Side-chain substitutions in a minibinder for a dioxygenase-family protein

The target, a glyoxalase/bleomycin resistance/extradiol dioxygenase family protein from Pseudomonadota: MQQTQPMECGIPVTDLDAMLDFYCSVLGCKESRRADIPAQLSNQLAVAPDGYVNVWLETPGGEIIKLMQPPAAPQPHQAGQHLATRGGIGYLTFYCSDLHDTLAAAEAKGATLRSDRTLIDPERPLRLCFFADPEGNIIELVEVG

The starting binder, 77 residues long: SDDADENSPGSRALLRMLKKYGFKEEDQDWIAEDARKNPAARKAARELAEVQAEAGDEDEELLQSLFISVLTSIFPF

Folding the sequences together gives this model.
Amino acid sequence: MQQTQPMECGIPVTDLDAMLDFYCSVLGCKESRRADIPAQLSNQLAVAPDGYVNVWLETPGGEIIKLMQPPAAPQPHQAGQHLATRGGIGYLTFYCSDLHDTLAAAEAKGATLRSDRTLIDPERPLRLCFFADPEGNIIELVEVG
Amino acid sequence: SDDADENSPGSRALLRMLKKYGFKEEDQDWIAEDARKNPAARKAARELAEVQAEAGDEDEELLQSLFISVLTSIFPF
């Protein structure tokens, strides 16, 4: 394989406005494009039977995340207590310099901490955590710098 | 040719397909603009126009393949 551009990630969502607010205001993403993908095309591509809204987000690192809202709400992502006990794409990692402030902002916007909170004490050297975004997708947050 | 021109045969053929597939006007406008800026999308759009001129809409599978080639040159789904 001769990769010519960075990979991208697509995430089906139920509440596009809430998820846009989360990814942009908490994780620093910026919307670059959006389109309403018509049903004929989305069905032919096996992406969605009835069309969907596709929103391209650019992460602070320059990666692309696509939030995808079909008319019928997708089934929620349901990781077990331990995310690796279910197959599929498990989580995304974001690197930051302000883990505690970012986690507090994430929780205020509907994220659910998954890591043991006692490990995320400011007095401890551990500088990462896992949380679920408002729709249950798993994010690893890692502090560097 | 003047494939980057908004009135080129490729640009007109692309807009026709965007309307046929049900893209709303706002999306038609930015997709057509971006396609004119992308060499691979311009080439695919020119081929789309050539097929439409020769056979009209009779070869739906080929038209669809070329249309999807224009779109995927600009953005994946």
């Amino acid at each position: 394989m001769q990769q010519t551009q960075p990979m991208e990630c697509g995430i089906p969502v139920t509440d596009l406005d809430a998820m846009l607010d989360f990814y942009c205001s908490v994780l620093g993403c910026k919307e670059s494009r959006r389109a309403d993908i018509p049903a004929q095309l989305s069905n032919q591509l096996a992406v969605a039977p009835d069309g969907y809204v596709n929103v391209w987000l650019e992460t602070p690192g320059g990666e692309i995340i696509k939030l995808m809202q079909p008319p019928a709400a997708p089934q929620p992502h349901q990781a077990g207590q331990h995310l690796a006990t279910r197959g599929g794409i498990g989580y995304l990692t974001f690197y930051c310099s302000d883990l505690h402030d970012t986690l507090a902002a994430a929780e205020a916007k509907g994220a659910t901490l998954r890591s043991d909170r006692t490990l995320i004490d400011p007095e401890r050297p551990l500088r990462l955590c896992f949380f679920a975004d408002p729709e249950g997708n798993i994010i690893e947050l890692v502090e560097v710098g | 040719s003047d494939d980057a021109d908004e009135n080129s045969p490729g640009s007109r053929a692309l807009l026709r397909m965007l309307k046929k597939y049900g893209f709303k006007e706002e999306d038609q406008d930015w997709i057509a603009e971006d396609a004119r800026k992308n060499p691979a999308a311009r080439k695919a759009a020119r081929e789309l126009a050539e097929v439409q001129a020769e056979a009209g809409d009779e070869d739906e599978e080929l038209l669809q393949s070329l249309f999807i080639s224009v779109l995927t040159s600009i953005f994946p789904f």

The site on the target includes strand residues Arg33 to Ile37, Tyr52, Asn54, Trp56 and Lys66, helical residues Gln40, Leu41, Gln44 and Leu45, and loop residues Glu8 and Pro38. All structures and binding outcomes here are computer predictions, not laboratory measurements.

Every substitution is in the binder. Each mutant is compared with the template, the best design so far, which changes only where stated.

1. What's the verdict on F23W? Unfavorable, with weaker predicted binding. The binder's loop residue Phe23 rests against the target's Pro38 and Leu41. Tryptophan keeps Pro38 but trades Leu41 for Ile37, suggesting that the larger ring fits this hydrophobic patch less well.

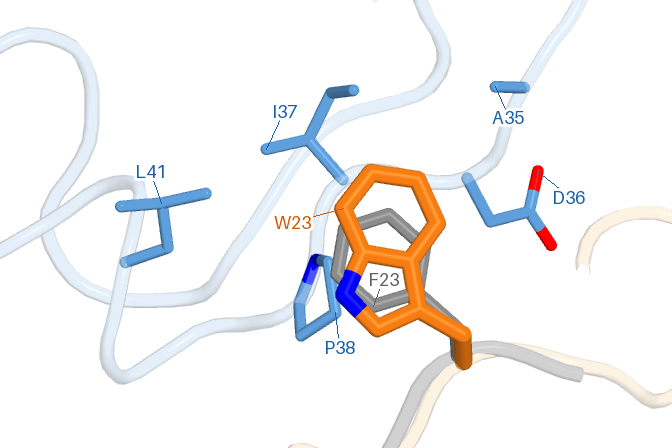
F23W beside target Ile37, Pro38 and Leu41, with the old side chain gray, the new one orange and target residues blue. These views use one predicted model apiece and draw its polar contacts as dashes; the description keeps to bonds found in a majority of the models.

2. Imagine a mutant that differs from the template only by W30F + I74V. How would its affinity compare? It is predicted to be lower. In binder helix 2, Phe30 still lies against target Arg33 but lacks the ring NH with which tryptophan hydrogen-bonds to the target's Arg34 backbone. In helix 4, Val74 loses Ile74's backbone hydrogen bond to Arg33. Either loss could matter.

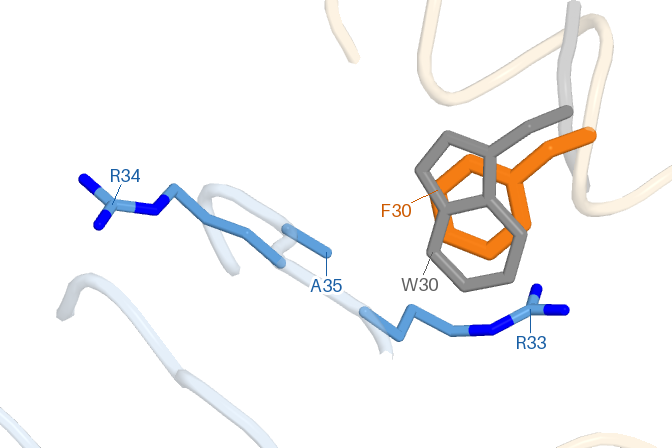
W30F with target Arg33, Arg34 and Ala35.

3. True or false: P76V is predicted to favor binding. False; it makes little difference. Pro76, in the binder's terminal loop, touches target Glu8. Valine gives this up and forms a backbone hydrogen bond to target Trp56, so gain and loss may cancel.

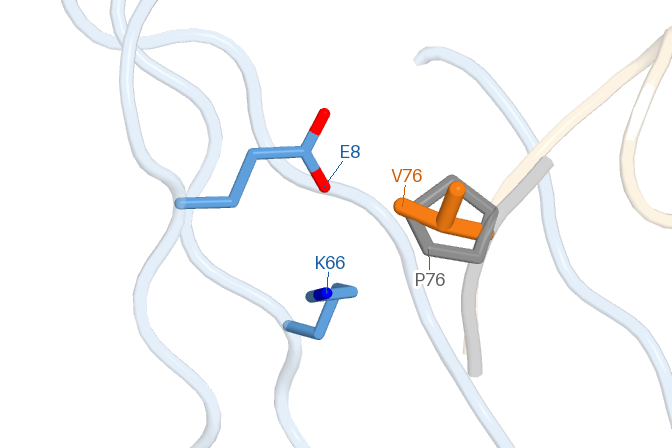
P76V with target Glu8 and Lys66.

4. How does G22V + F75Y fare? Predicted binding weakens. In the template's loops, Gly22 grazes target Pro38 and Phe75 leans on target Trp56. The mutant cannot be placed reliably on the target, so contacts do not show whether the added bulk at 22 or the hydroxyl at 75 is responsible.

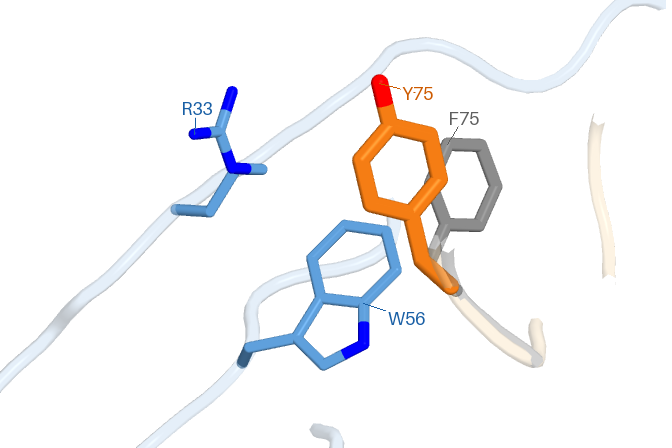
F75Y with target Arg33 and Trp56.

5. Suppose the template carries Y21S + W30N. Where does its affinity stand? About level, by prediction. In binder helix 1, Ser21 loses tyrosine's contact with target Gln40 and only brushes Pro38. Asn30 makes no lasting contact, and Ile74's bond to target Arg33 disappears. Binder Gln64 and Phe75 gain contacts with target Gln44 and Arg33 respectively, perhaps compensating for the two lost rings.

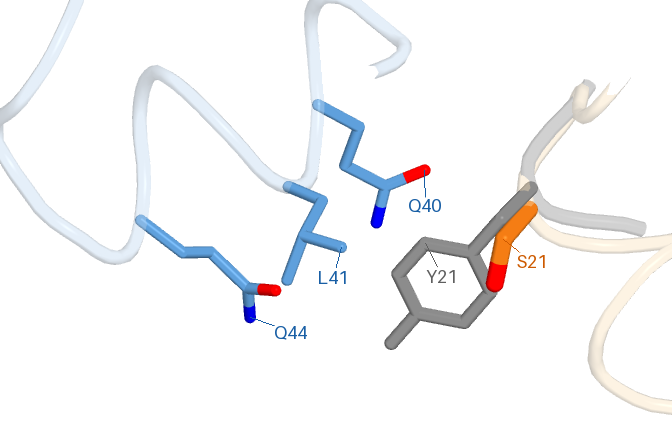
Y21S with target Gln40, Leu41 and Gln44.

6. True or false: D27I + I68F should favor binding in the model. False; it strongly disfavors it. Asp27, in binder helix 2, touches target Ala35 and hydrogen-bonds to the Asp36 backbone, which an isoleucine side chain cannot do. Ile68, in helix 4, meets target Leu41, where a ring might crowd. The mutant has no dependable bound arrangement, so both explanations are tentative.

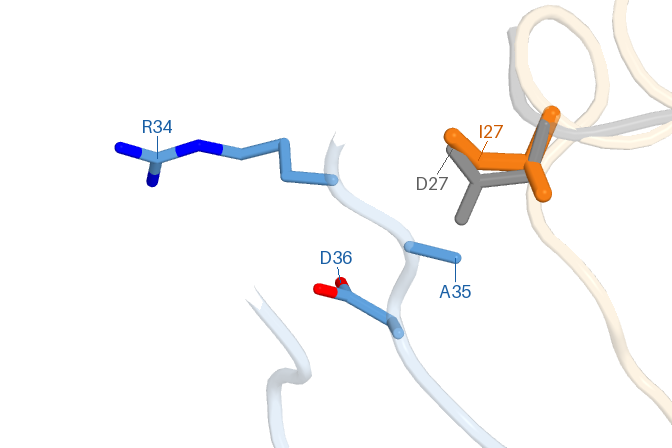
D27I laid onto the template's pose, with target Arg34, Ala35 and Asp36.

7. What's the verdict on F77R? Unfavorable: modelled binding declines. The binder's last residue, Phe77, nestles among target Ile37, Leu41 and Leu45. Arginine lies against target Gln5 instead, and binder Ile74 loses its bond to Arg33. A charged side chain probably has little to gain in that greasy cluster.

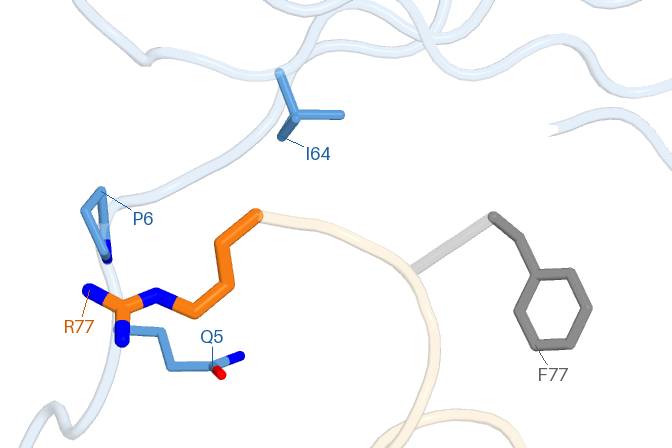
F77R with the old binder laid onto the new pose, showing target Gln5, Pro6 and Ile64.

8. Picture the template with P76G alone. How does affinity compare? It is predicted to be higher, and this mutant becomes the template. Binder Gly76 exchanges proline's contact with target Glu8 for a backbone hydrogen bond to Trp56. Valine makes that bond too without a net gain, so a small side chain may also help the loop settle.

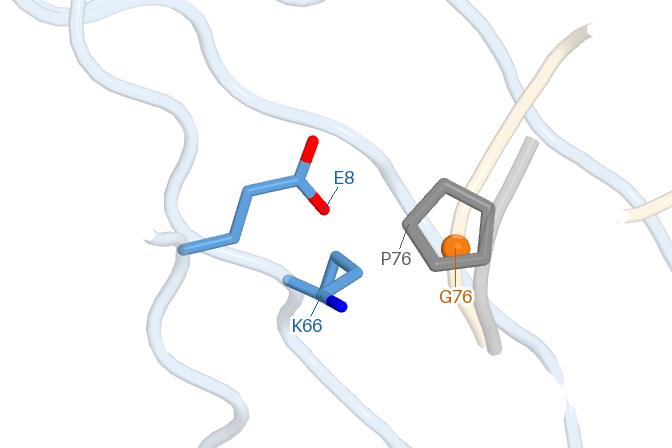
P76G with target Glu8 and Lys66.

9. True or false: F23I is expected to strengthen binding. False; predicted binding is far weaker. With isoleucine replacing the ring that covers target Pro38 and Leu41, the model finds no convincing placement for the binder. Taken with F23W, this suggests that the patch needs phenylalanine's size and flat shape as well as its hydrophobicity.

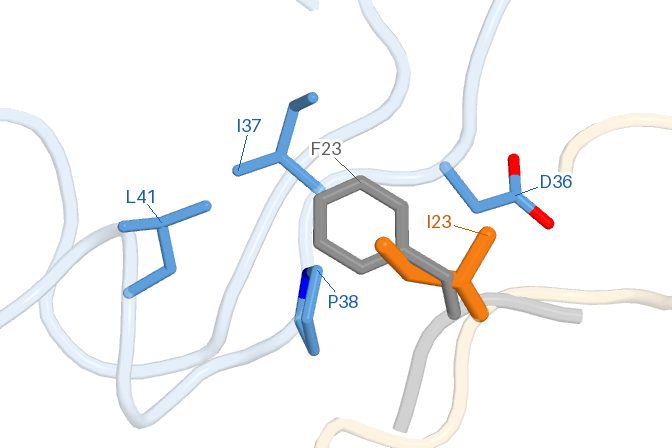
F23I with target Ile37, Pro38 and Leu41.

10. What is the call on K20N + F75M? Favorable: predicted binding improves, and both substitutions join P76G in the template. In binder helix 1, Asn20 skims target Gln40 just as lysine does. Met75 keeps phenylalanine's contact with target Trp56, and binder Tyr21 now reaches target Gln44. Flexible methionine may adapt better to the tryptophan ring, but neither substitution is tested alone.

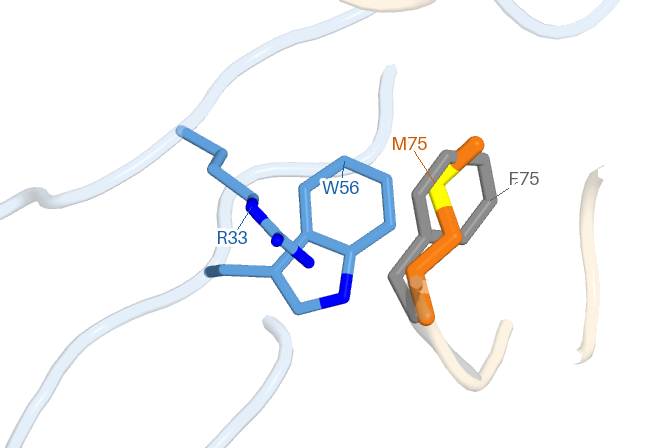
F75M with target Arg33 and Trp56.

11. Imagine adding L71Q + F77H. What happens to affinity? The prediction falls sharply. In binder helix 4, Gln71 has the same marginal contact with target Leu41 as leucine. His77 keeps target Ile37 and Leu45 and hydrogen-bonds to Tyr52, but loses Leu41. The binder's backbone bonds from Ile74 to Arg33 and Gly76 to Trp56 also vanish. Added polarity beside this hydrophobic surface may unsettle the whole tail.

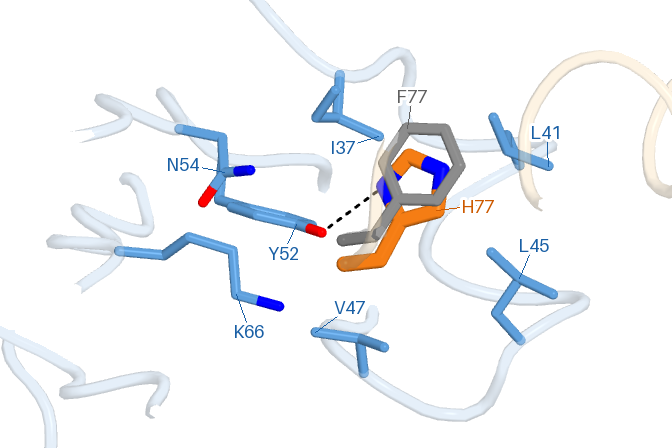
F77H with target Ile37, Leu41, Leu45 and Tyr52.

12. True or false: D34N favors binding in the model. False; it disfavors it. Asp34, in binder helix 2, forms a salt bridge with target Arg33, whereas asparagine offers only a neutral hydrogen bond. The two are almost the same size, which points to the charge as the useful feature.

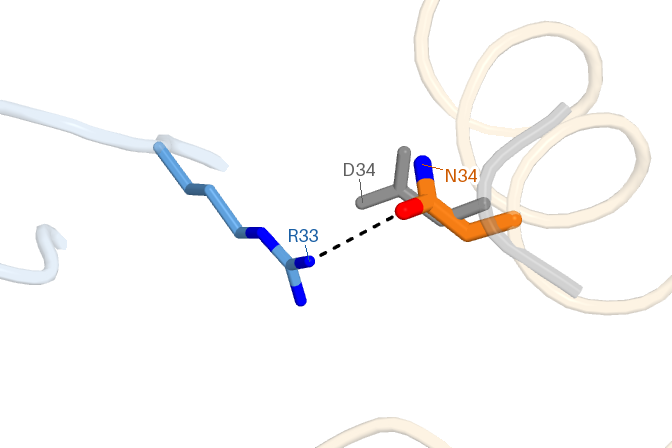
D34N with target Arg33.

13. What's the verdict on G76A? Neutral, with predicted binding about unchanged, so glycine stays. Binder Ala76 preserves the backbone hydrogen bond to target Trp56. There seems to be room for a methyl group, and glycine's special flexibility appears unnecessary.

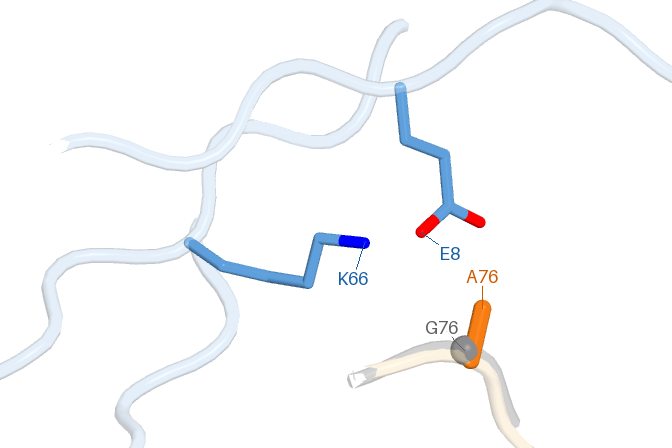
G76A with target Glu8 and Lys66.

14. Take a mutant with I68L + I74Y, both in helix 4. How does its affinity compare? It is computed to be lower. Leu68 only grazes target Leu41 and Gln44, where isoleucine sits firmly against Leu41. Tyr74 skims target Gln5 and Arg33 without the backbone bond, and binder Phe77 replaces Met75 against target Trp56. Either substitution could be loosening the fit.

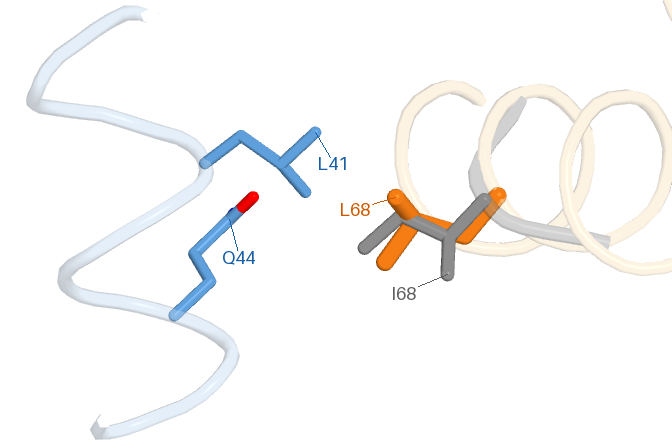
I68L with target Leu41 and Gln44.

15. True or false: D27P + Q64I is predicted to help binding. False; it hurts badly. Binder Pro27 still touches target Ala35 but loses the bond to the Asp36 backbone, and may strain helix 2. In helix 4, Ile64 cannot reproduce glutamine's hydrogen bond to target Gln44. Binder Ile74 also loses its bond to Arg33. A new bond from binder Tyr21 to target Gln40 apparently cannot offset these losses.

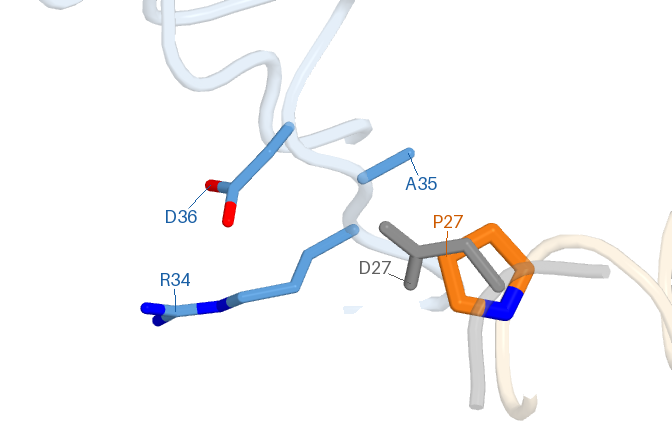
D27P with target Arg34, Ala35 and Asp36.

16. How does G22H + G76N fare? Unfavorably, with weaker modelled binding. Binder His22, like glycine, only brushes target Pro38. Asn76 keeps the backbone bond to target Trp56 and adds both packing and a hydrogen bond with Glu8. These contacts do not explain the decline, though either loop may resist a larger residue.

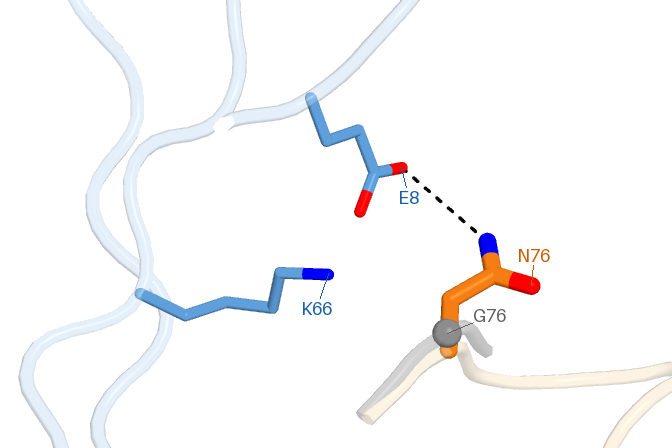
G76N with target Glu8 and Lys66.

17. Suppose the only differences are D27E + I74L. Where does affinity land? Below the template's, by prediction. Binder Glu27 keeps the Ala35 contact and the bond to the target's Asp36 backbone, and now also presses against that like-charged residue. Leu74 has no persistent target contact, and binder Trp30 loses its bond to the Arg34 backbone. Even conservative substitutions may shift the binder's alignment along this strand.

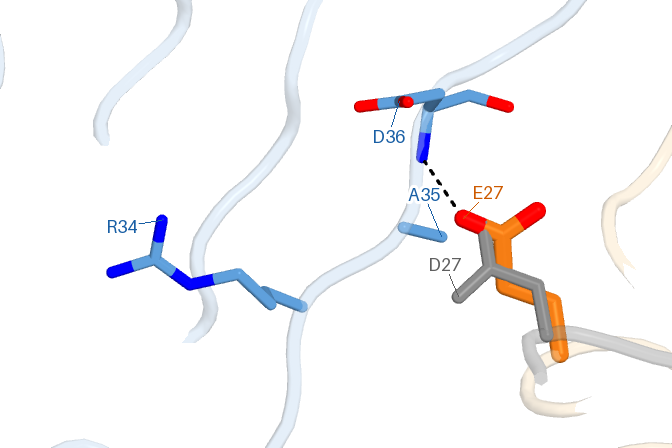
D27E with target Arg34, Ala35 and Asp36.

18. True or false: L71Y should improve computed binding. False; it is much worse. Binder Leu71 only just reaches target Leu41, while tyrosine grazes Ile37 and Trp56. Binder Met75 gains a contact with target Arg33, but three others go: Tyr21 with target Gln44, Ile68 with Leu41 and Gly76 with Trp56. The bulky ring probably displaces its neighbors.

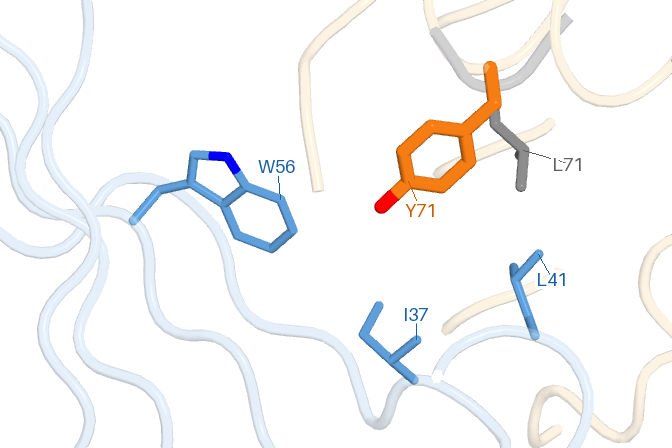
L71Y with target Ile37, Leu41 and Trp56.

The best design overall is mutant 10, carrying K20N + F75M + P76G. It is predicted to bind far better than the starting binder, with a confidently modelled interface.

Its sequence: SDDADENSPGSRALLRMLKNYGFKEEDQDWIAEDARKNPAARKAARELAEVQAEAGDEDEELLQSLFISVLTSIMGF

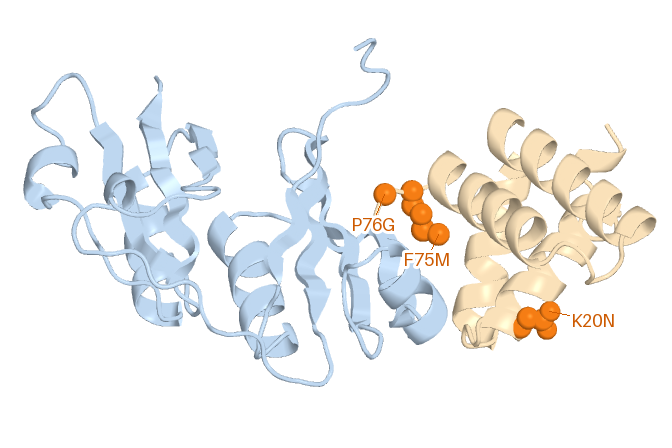
The final complex, with the target pale blue, the binder pale orange and side chains that differ from the start as orange spheres.

What does this target want? The predictions favor well-fitted hydrophobic groups around its Leu41: binder Phe23 against Pro38 and Leu41, and Phe77 among Ile37, Leu41 and Leu45. Ile68 and Leu71 alongside look worth keeping, although position 68 changes only in pairs. At the binder's tail, they favor glycine or alanine at 76, bonded through its backbone to target Trp56, with Met75 against the same ring.

Along the target's strand, the predictions favor a negative charge at binder position 34 for Arg33. The best design also keeps Lys24 paired with target Asp36, Asp27 bonded to the Asp36 backbone despite the like charge, and Ile74 bonded to Arg33. Mutants altering 27 or 74 all do worse, though always with a second substitution. Binder Tyr21 and Gln64 hydrogen-bond to target Gln44, and Trp30 to the Arg34 backbone, but Tyr21 and Trp30 can be replaced together at little predicted cost in the starting binder.

The predictions argue against tryptophan or isoleucine at binder position 23, tyrosine at 71, arginine at 77 and removing the charge at 34, and more tentatively against enlarging Gly22 or adding polarity at 71 and 77 together.